Engineer: This site mixes greasy patches with arginines and aspartates. How does a small helical binder cover the nonpolar surface without leaving those charges unsatisfied? The target is a site-specific integrase from Enterobacteriaceae, possibly just one domain.

Target sequence: MEWLRFLEVAGQADIRTRFMLALAYDCGLRREELCTVATGDIDPSQRLLTVRAEHTKNRFGRVVPYSPVTGELYTAWLTERRML

Starting minibinder: SELGLIANIIFEIIMLPDENYAKEAEKKINELEKEIKKAGVSDTILSLYQDLRNIFDENPDDIDAVFDALVKLGGKVLHALANQ

Computed backbone of the complex, before any changes:
């Protein structure tokens, strides 16, 4: 929950917020899984998310595709970060 | 935009800490209802909001069930927003 609490404090994560919600929707993420997503888990060229086994209740990792809309949000988020 | 505001409220509920969840979530779901009624959303989004409300009213402490309903609703809101 530390990353998500950081977003609440920062108050400026509108594009990041939209990306995370879209990702959870597309990939059917549980709350715990969403809270632990790192950029290293995302392959934007193929629009694949790796959900690591240590963050799942079933102890099975999985690779899940996400939609082009979510991909556009991810790209927008990364562009915003670079402008910092 | 009104859909953007709705998405932000949905994410705020998702991000609520477990402590006092039911009380804080109710406040935000009431705010969400006002914005959904004001925005003139699609029948699909309205139906998903009604599902969220029913799930919450039945058991406001079931954070995981409320999360699942929020993600379904929020994902549809974000996809509608992307098509504006």
């Amino acid at each position: 929950m530390e990353w998500l609490r950081f977003l609440e404090v920062a108050g400026q994560a509108d594009i990041r917020t939209r990306f995370m919600l879209a990702l959870a929707y597309d990939c059917g993420l549980r709350r715990e899984e969403l809270c632990t997503v790192a950029t290293g888990d995302i392959d934007p060229s193929q629009r694949l998310l790796t959900v690591r086994a240590e963050h799942t209740k079933n102890r099975f990792g999985r690779v899940v595709p996400y939609s082009p809309v979510t991909g556009e949000l991810y790209t927008a988020w990364l562009t915003e970060r670079r402008m910092l | 935009s009104e859909l953007g505001l709705i998405a932000n409220i949905i994410f705020e509920i998702i991000m609520l800490p477990d402590e006092n969840y039911a009380k804080e979530a109710e406040k935000k779901i009431n705010e969400l209802e006002k914005e959904i009624k004001k925005a003139g959303v699609s029948d699909t989004i309205l139906s998903l909001y009604q599902d969220l409300r029913n799930i919450f009213d039945e058991n406001p402490d079931d954070i995981d069930a409320v999360f699942d309903a929020l993600v379904k609703l929020g994902g549809k809101v974000l996809h509608a927003l992307a098509n504006q």

Analyst: All structures and outcomes here come from computation, not experiment. Initially, the binder's helix 4 lays I63, F67, V71, L78, H79 and A82 across the target. From helix 1, N8 hydrogen-bonds to target D14 and F11 rests on target T17 and M20. The binder's loop residue D18 forms a salt bridge with target R31.

Engineer: What does G4A/K72E do to the binder?

Analyst: The predicted effect is neutral. In helix 1, G4 grazes target R18, and alanine adds only a brush with D14. Position 72, in helix 4, skims target Y25 with either charge. Neither edit is kept.

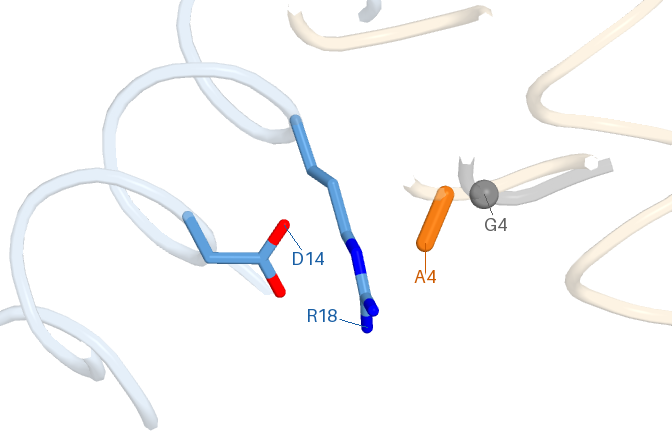
G4A beside target D14 and R18, with the old side chain gray, the new one orange and target residues blue. Throughout, dashed lines are the polar contacts of just the one model drawn; a bond that most other predictions lack is treated as absent in the text.

Engineer: And L78F, in helix 4?

Analyst: Its predicted effect is negative. Leucine nestles against target R18, L21 and A22, whereas the phenylalanine variant has no reliable placement. The rigid ring may fit that patch poorly.

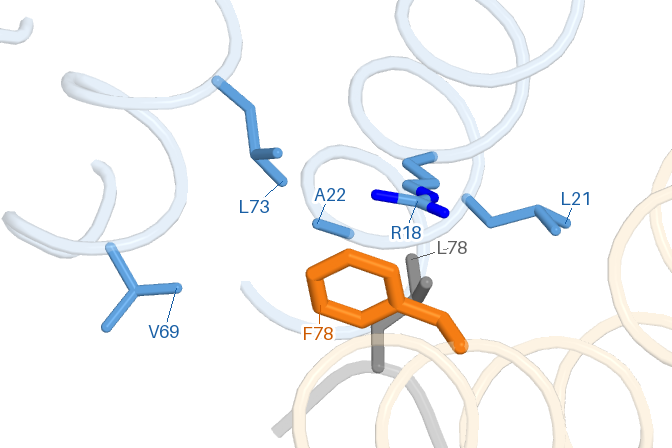
L78F with target R18, L21, A22, V69 and L73.

Engineer: What about F11Y/V71Y?

Analyst: The predicted effect is strongly negative, and the binder's position becomes uncertain. F11 had covered target T17 and M20, and V71 target A24 and Y25. Swapping a compact valine for tyrosine could crowd the interface, though the added hydroxyl at 11 may also matter.

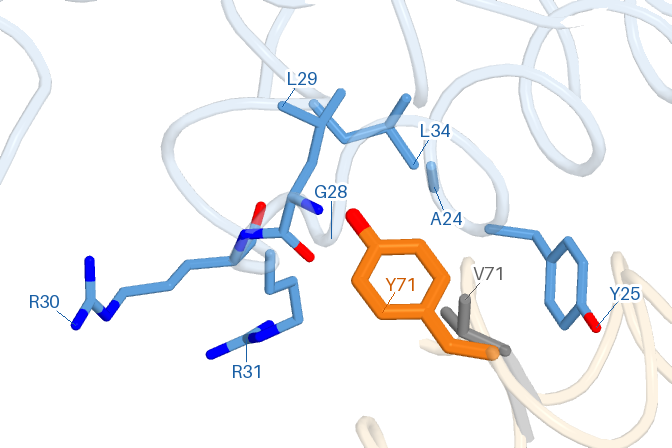
V71Y near target A24, Y25 and L29, with the variant laid onto the earlier pose.

Engineer: How does L81E fare?

Analyst: The predicted effect is positive. Near the end of helix 4, leucine hardly reaches target R18, while glutamate forms a salt bridge with it, the likely source of the gain. This becomes the best design so far.

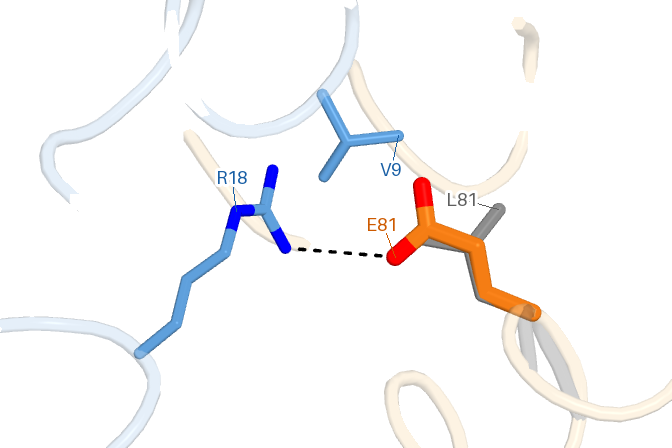
L81E with target V9 and R18, the old binder laid onto the new pose.

Engineer: With that carried forward, what about E58K?

Analyst: No real change is predicted. Neither side chain at this helix 3 position holds a contact with the target, so E58 stays.

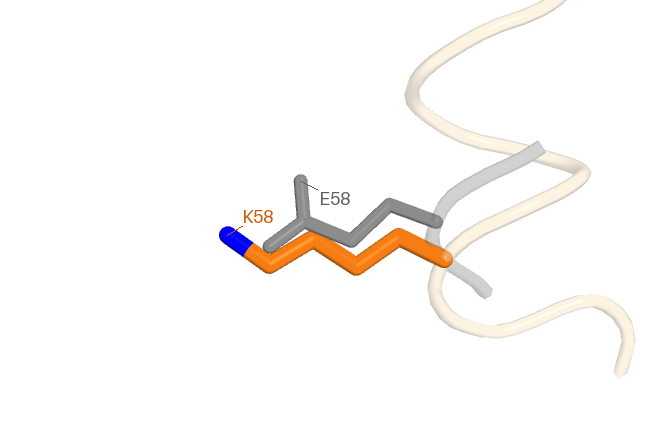
E58K, with no target residue near enough to draw.

Engineer: And N8Q/I63L?

Analyst: The predicted effect is again neutral, and neither is kept. N8 now only skims target R18, and glutamine skims D14 instead. Leucine gives up I63's packing on target R31, which suggests that contact contributes little.

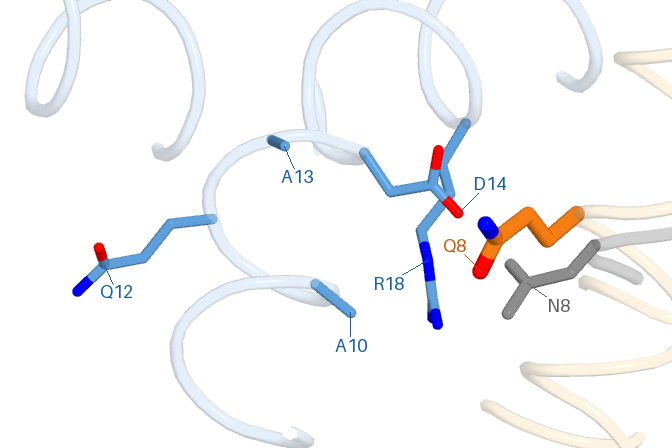
N8Q near target A13, D14 and R18.

Engineer: What happens with G4L/F67W?

Analyst: The predicted effect is negative, and large. L4 gains packing on target R18, and tryptophan meets target R30, R31 and L34 just as F67 does. The contacts don't explain the drop, and either enlargement could be responsible.

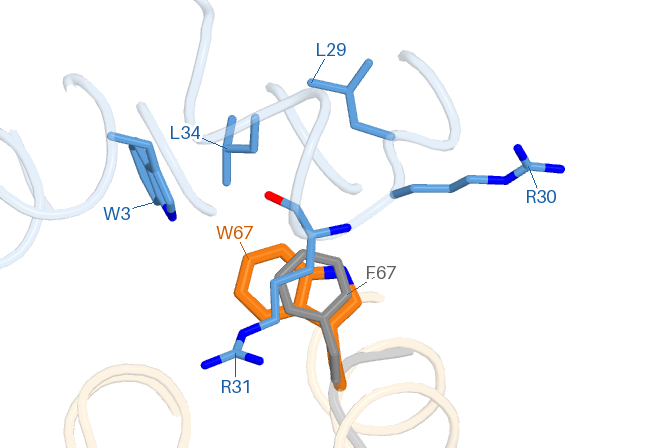
F67W among target L29, R30, R31 and L34.

Engineer: And L5M/V71A?

Analyst: This pair has a strongly negative predicted effect. Alanine scarcely reaches target A24 and Y25, where valine sits snugly. M5 brushes target Q12, where L5 had no lasting contact, and binder N8 settles on target A13. Those gains apparently cannot offset the lost packing, though neither edit is isolated.

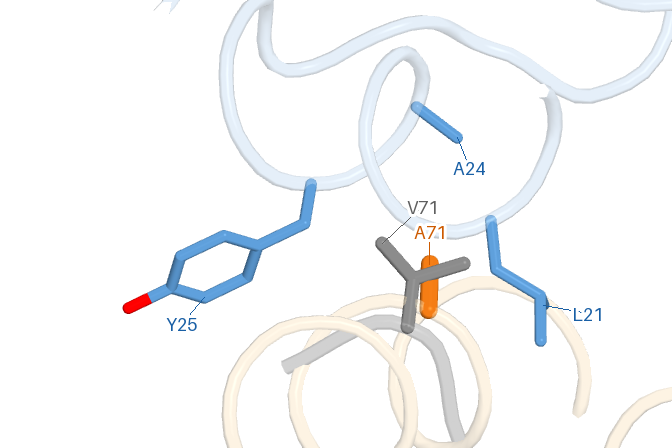
V71A facing target L21, A24 and Y25.

Engineer: What comes of L5F/F67L?

Analyst: A large negative effect is predicted, with no dependable binding pose. L5 is off the interface, while the F67 ring lies against target R30, R31 and L34. Losing that broad face is a plausible cause, but F5 could contribute.

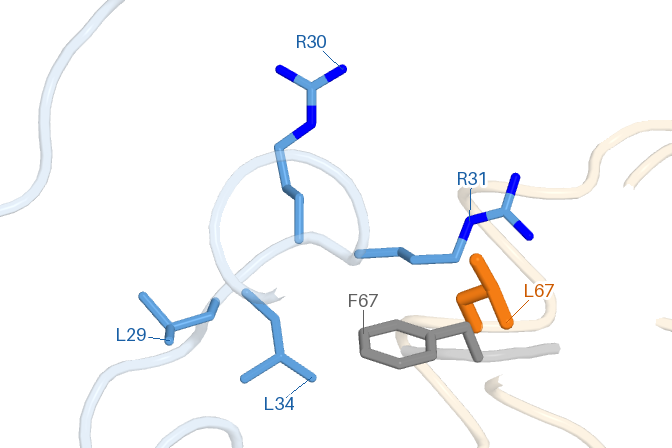
F67L with target L29, R30, R31 and L34.

Engineer: How about N8M/E81L?

Analyst: The predicted effect is negative. Restoring leucine at 81 removes the salt bridge to target R18, and position 8 merely trades a faint contact with R18 for one with target T17. That agrees with the earlier gain from L81E alone.

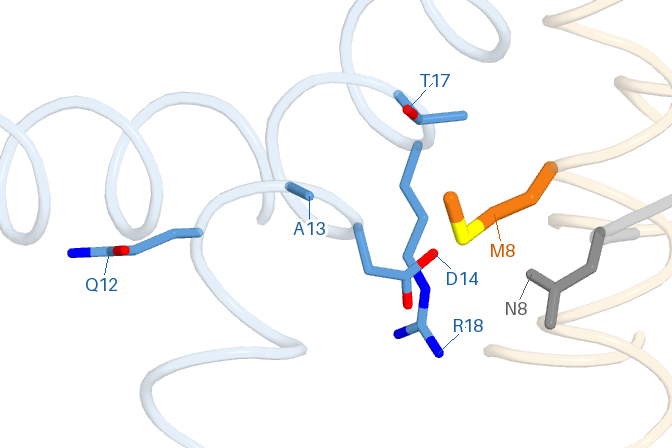
N8M near target D14, T17 and R18.

Engineer: And D64Y/L70E, both in helix 4?

Analyst: The predicted effect is sharply negative, and the complex cannot be modelled with confidence. D64 only grazes target R31, and L70 target L21. Glutamate may bury a charge in nonpolar surroundings, or tyrosine may be too bulky; this trial cannot separate them.

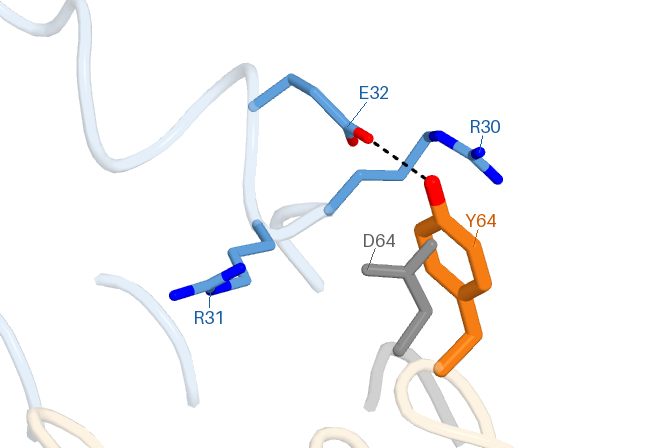
D64Y beside target R30, R31 and E32.

Engineer: What does N8D/H79Y do?

Analyst: Here the predicted effect is positive. D8 turns a faint contact with target R18 into a salt bridge, despite lying near the like charge of target D14. Y79 retains histidine's packing on target Y25 and V69 and adds hydrogen bonds to D26 and S67. Either could help, and both enter the best design so far.

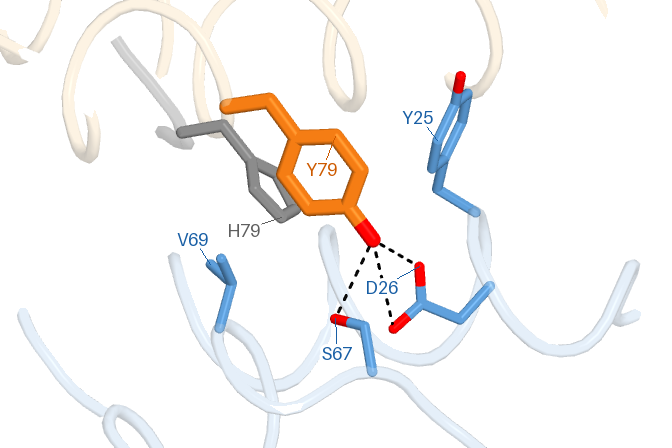
H79Y with target Y25, D26, S67 and V69.

Engineer: From there, F67M/L78A?

Analyst: The predicted effect is heavily negative, leaving no trustworthy pose. Methionine replaces the ring lying on target R30, R31 and L34, while alanine removes most of the side chain covering target R18, L21 and A22. Both patches probably lose packing.

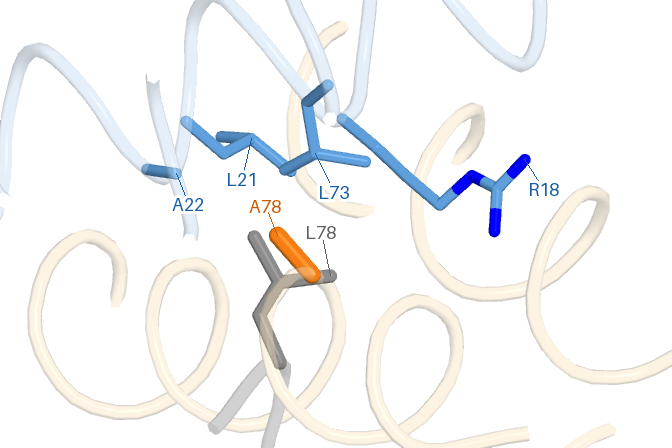
L78A facing target R18, L21 and A22.

Engineer: And I10W, in helix 1?

Analyst: On its own, it has a large negative predicted effect. Isoleucine rests on target L21, but tryptophan keeps no steady contact. Its bulk may disturb how the binder's helices sit together.

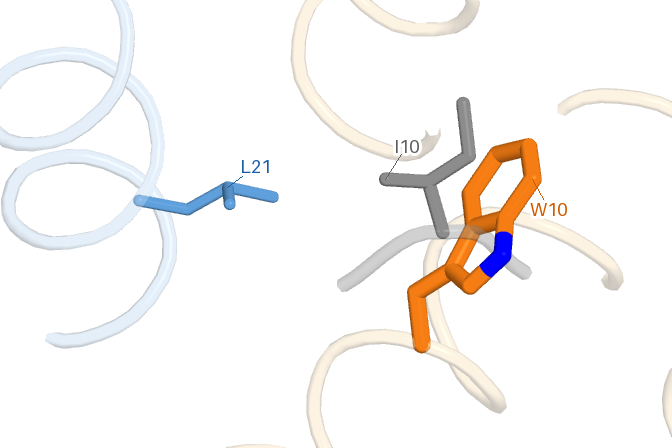
I10W near target L21.

Engineer: What about D64E?

Analyst: The predicted effect is neutral. Where aspartate barely reaches target R31, glutamate hydrogen-bonds to its backbone, and binder L16's backbone also bonds to R31. These extra bonds bring no evident gain, so D64 stays.

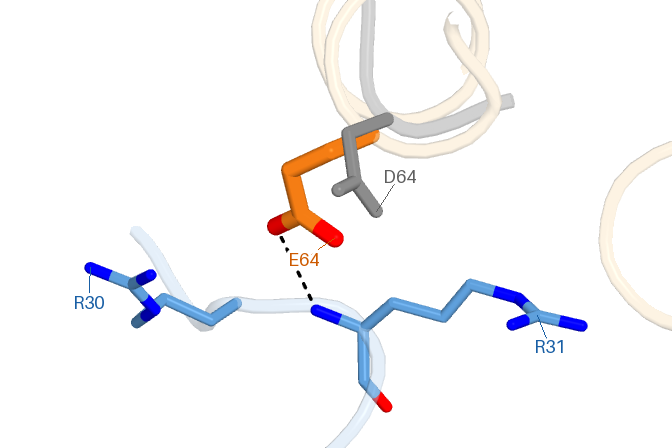
D64E with target R30 and R31.

Engineer: How does F11I/K76E fare?

Analyst: A positive effect is predicted, making this the best design so far. I11 keeps target T17 and exchanges M20 for R18 and L21. In helix 4, E76 packs against and hydrogen-bonds to target Y25, which lysine only brushed. Binder V71 gains target L21 and K72 gains Y25, while binder I10 loses L21 and Y79 loses its hydrogen bond to target S67. The interface seems to resettle, with neither edit separately credited.

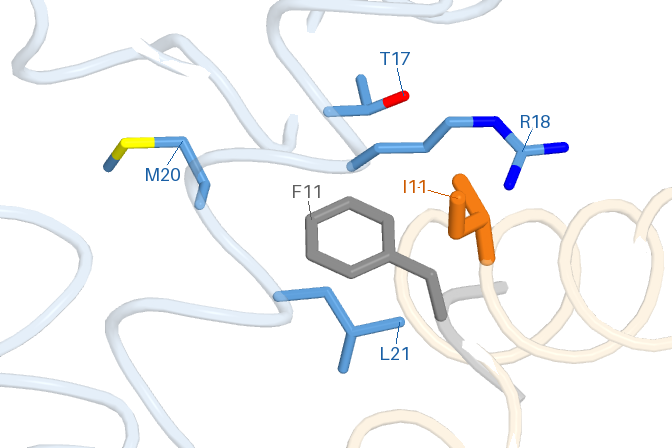
F11I among target T17, R18, M20 and L21.

Engineer: On that design, D64E/L78K?

Analyst: The predicted effect is strongly negative, with no secure placement of the binder. D64 sits lightly by target R31, and D64E alone was neutral earlier, so suspicion falls on lysine. It would replace leucine's packing with a positive charge beside target R18, L21 and A22.

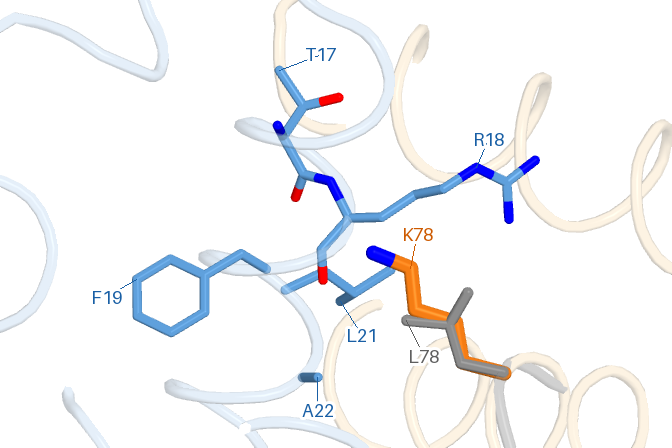
L78K near target R18, L21 and A22, with the variant laid onto the earlier pose.

Engineer: And V71A/K72E?

Analyst: Their predicted effect is negative. Alanine loses target A24 and barely reaches L21 and Y25. E72 packs on Y25 as lysine does, and binder Y79 regains its bond to target S67. Since K72E was tolerated in an earlier pair, the smaller residue at 71 is the likelier cause.

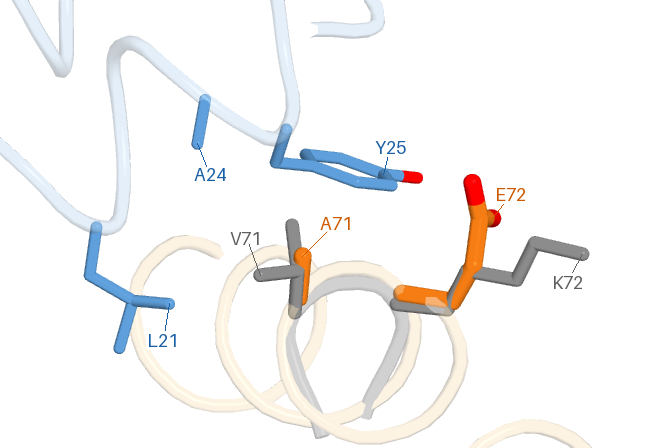
V71A/K72E with target L21, A24 and Y25.

Engineer: Which design is best overall?

Analyst: The one carrying N8D/F11I/K76E/H79Y/L81E. Its interface is confidently modelled, and its predicted improvement over the start is large.

Final sequence: SELGLIADIIIEIIMLPDENYAKEAEKKINELEKEIKKAGVSDTILSLYQDLRNIFDENPDDIDAVFDALVKLGGEVLYAEANQ

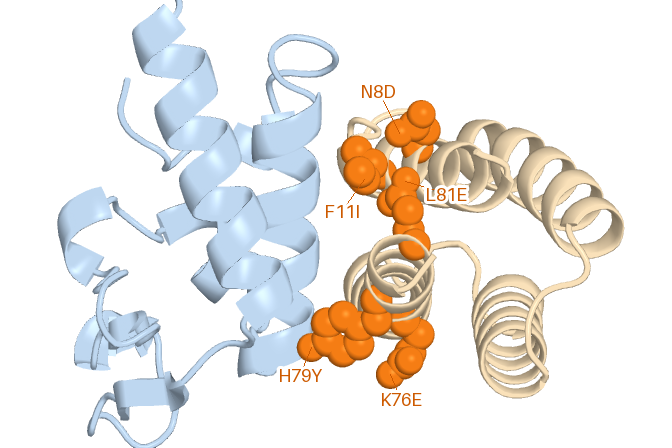
The final complex, with the target pale blue, the binder pale orange and the side chains that differ from the start as orange spheres.

Engineer: So what does this target want from a binder?

Analyst: The predictions favor a closely fitted nonpolar strip along helix 4: phenylalanine at 67 against target R30, R31 and L34, valine at 71 against L21, A24 and Y25, and leucine at 78 against R18, L21 and A22. Every variant altering those three fares worse, though most carry a second edit. In helix 1, isoleucine suits positions 10 and 11.

Around that strip, the predictions favor acids facing the target's arginines: binder E81 and D8 at R18, and binder D18 at R31. They also favor side chains that both pack and hydrogen-bond, with binder E76 at target Y25 and binder Y79 over Y25 and V69, reaching D26. The clearest single-edit evidence is for E81.

They argue against bulky rings at binder positions 10 and 78 and, less directly, against resizing 67 or 71, shrinking 78, or putting charge at 70 or 78. Extra contacts at the rim, as at 64, need not improve predicted binding.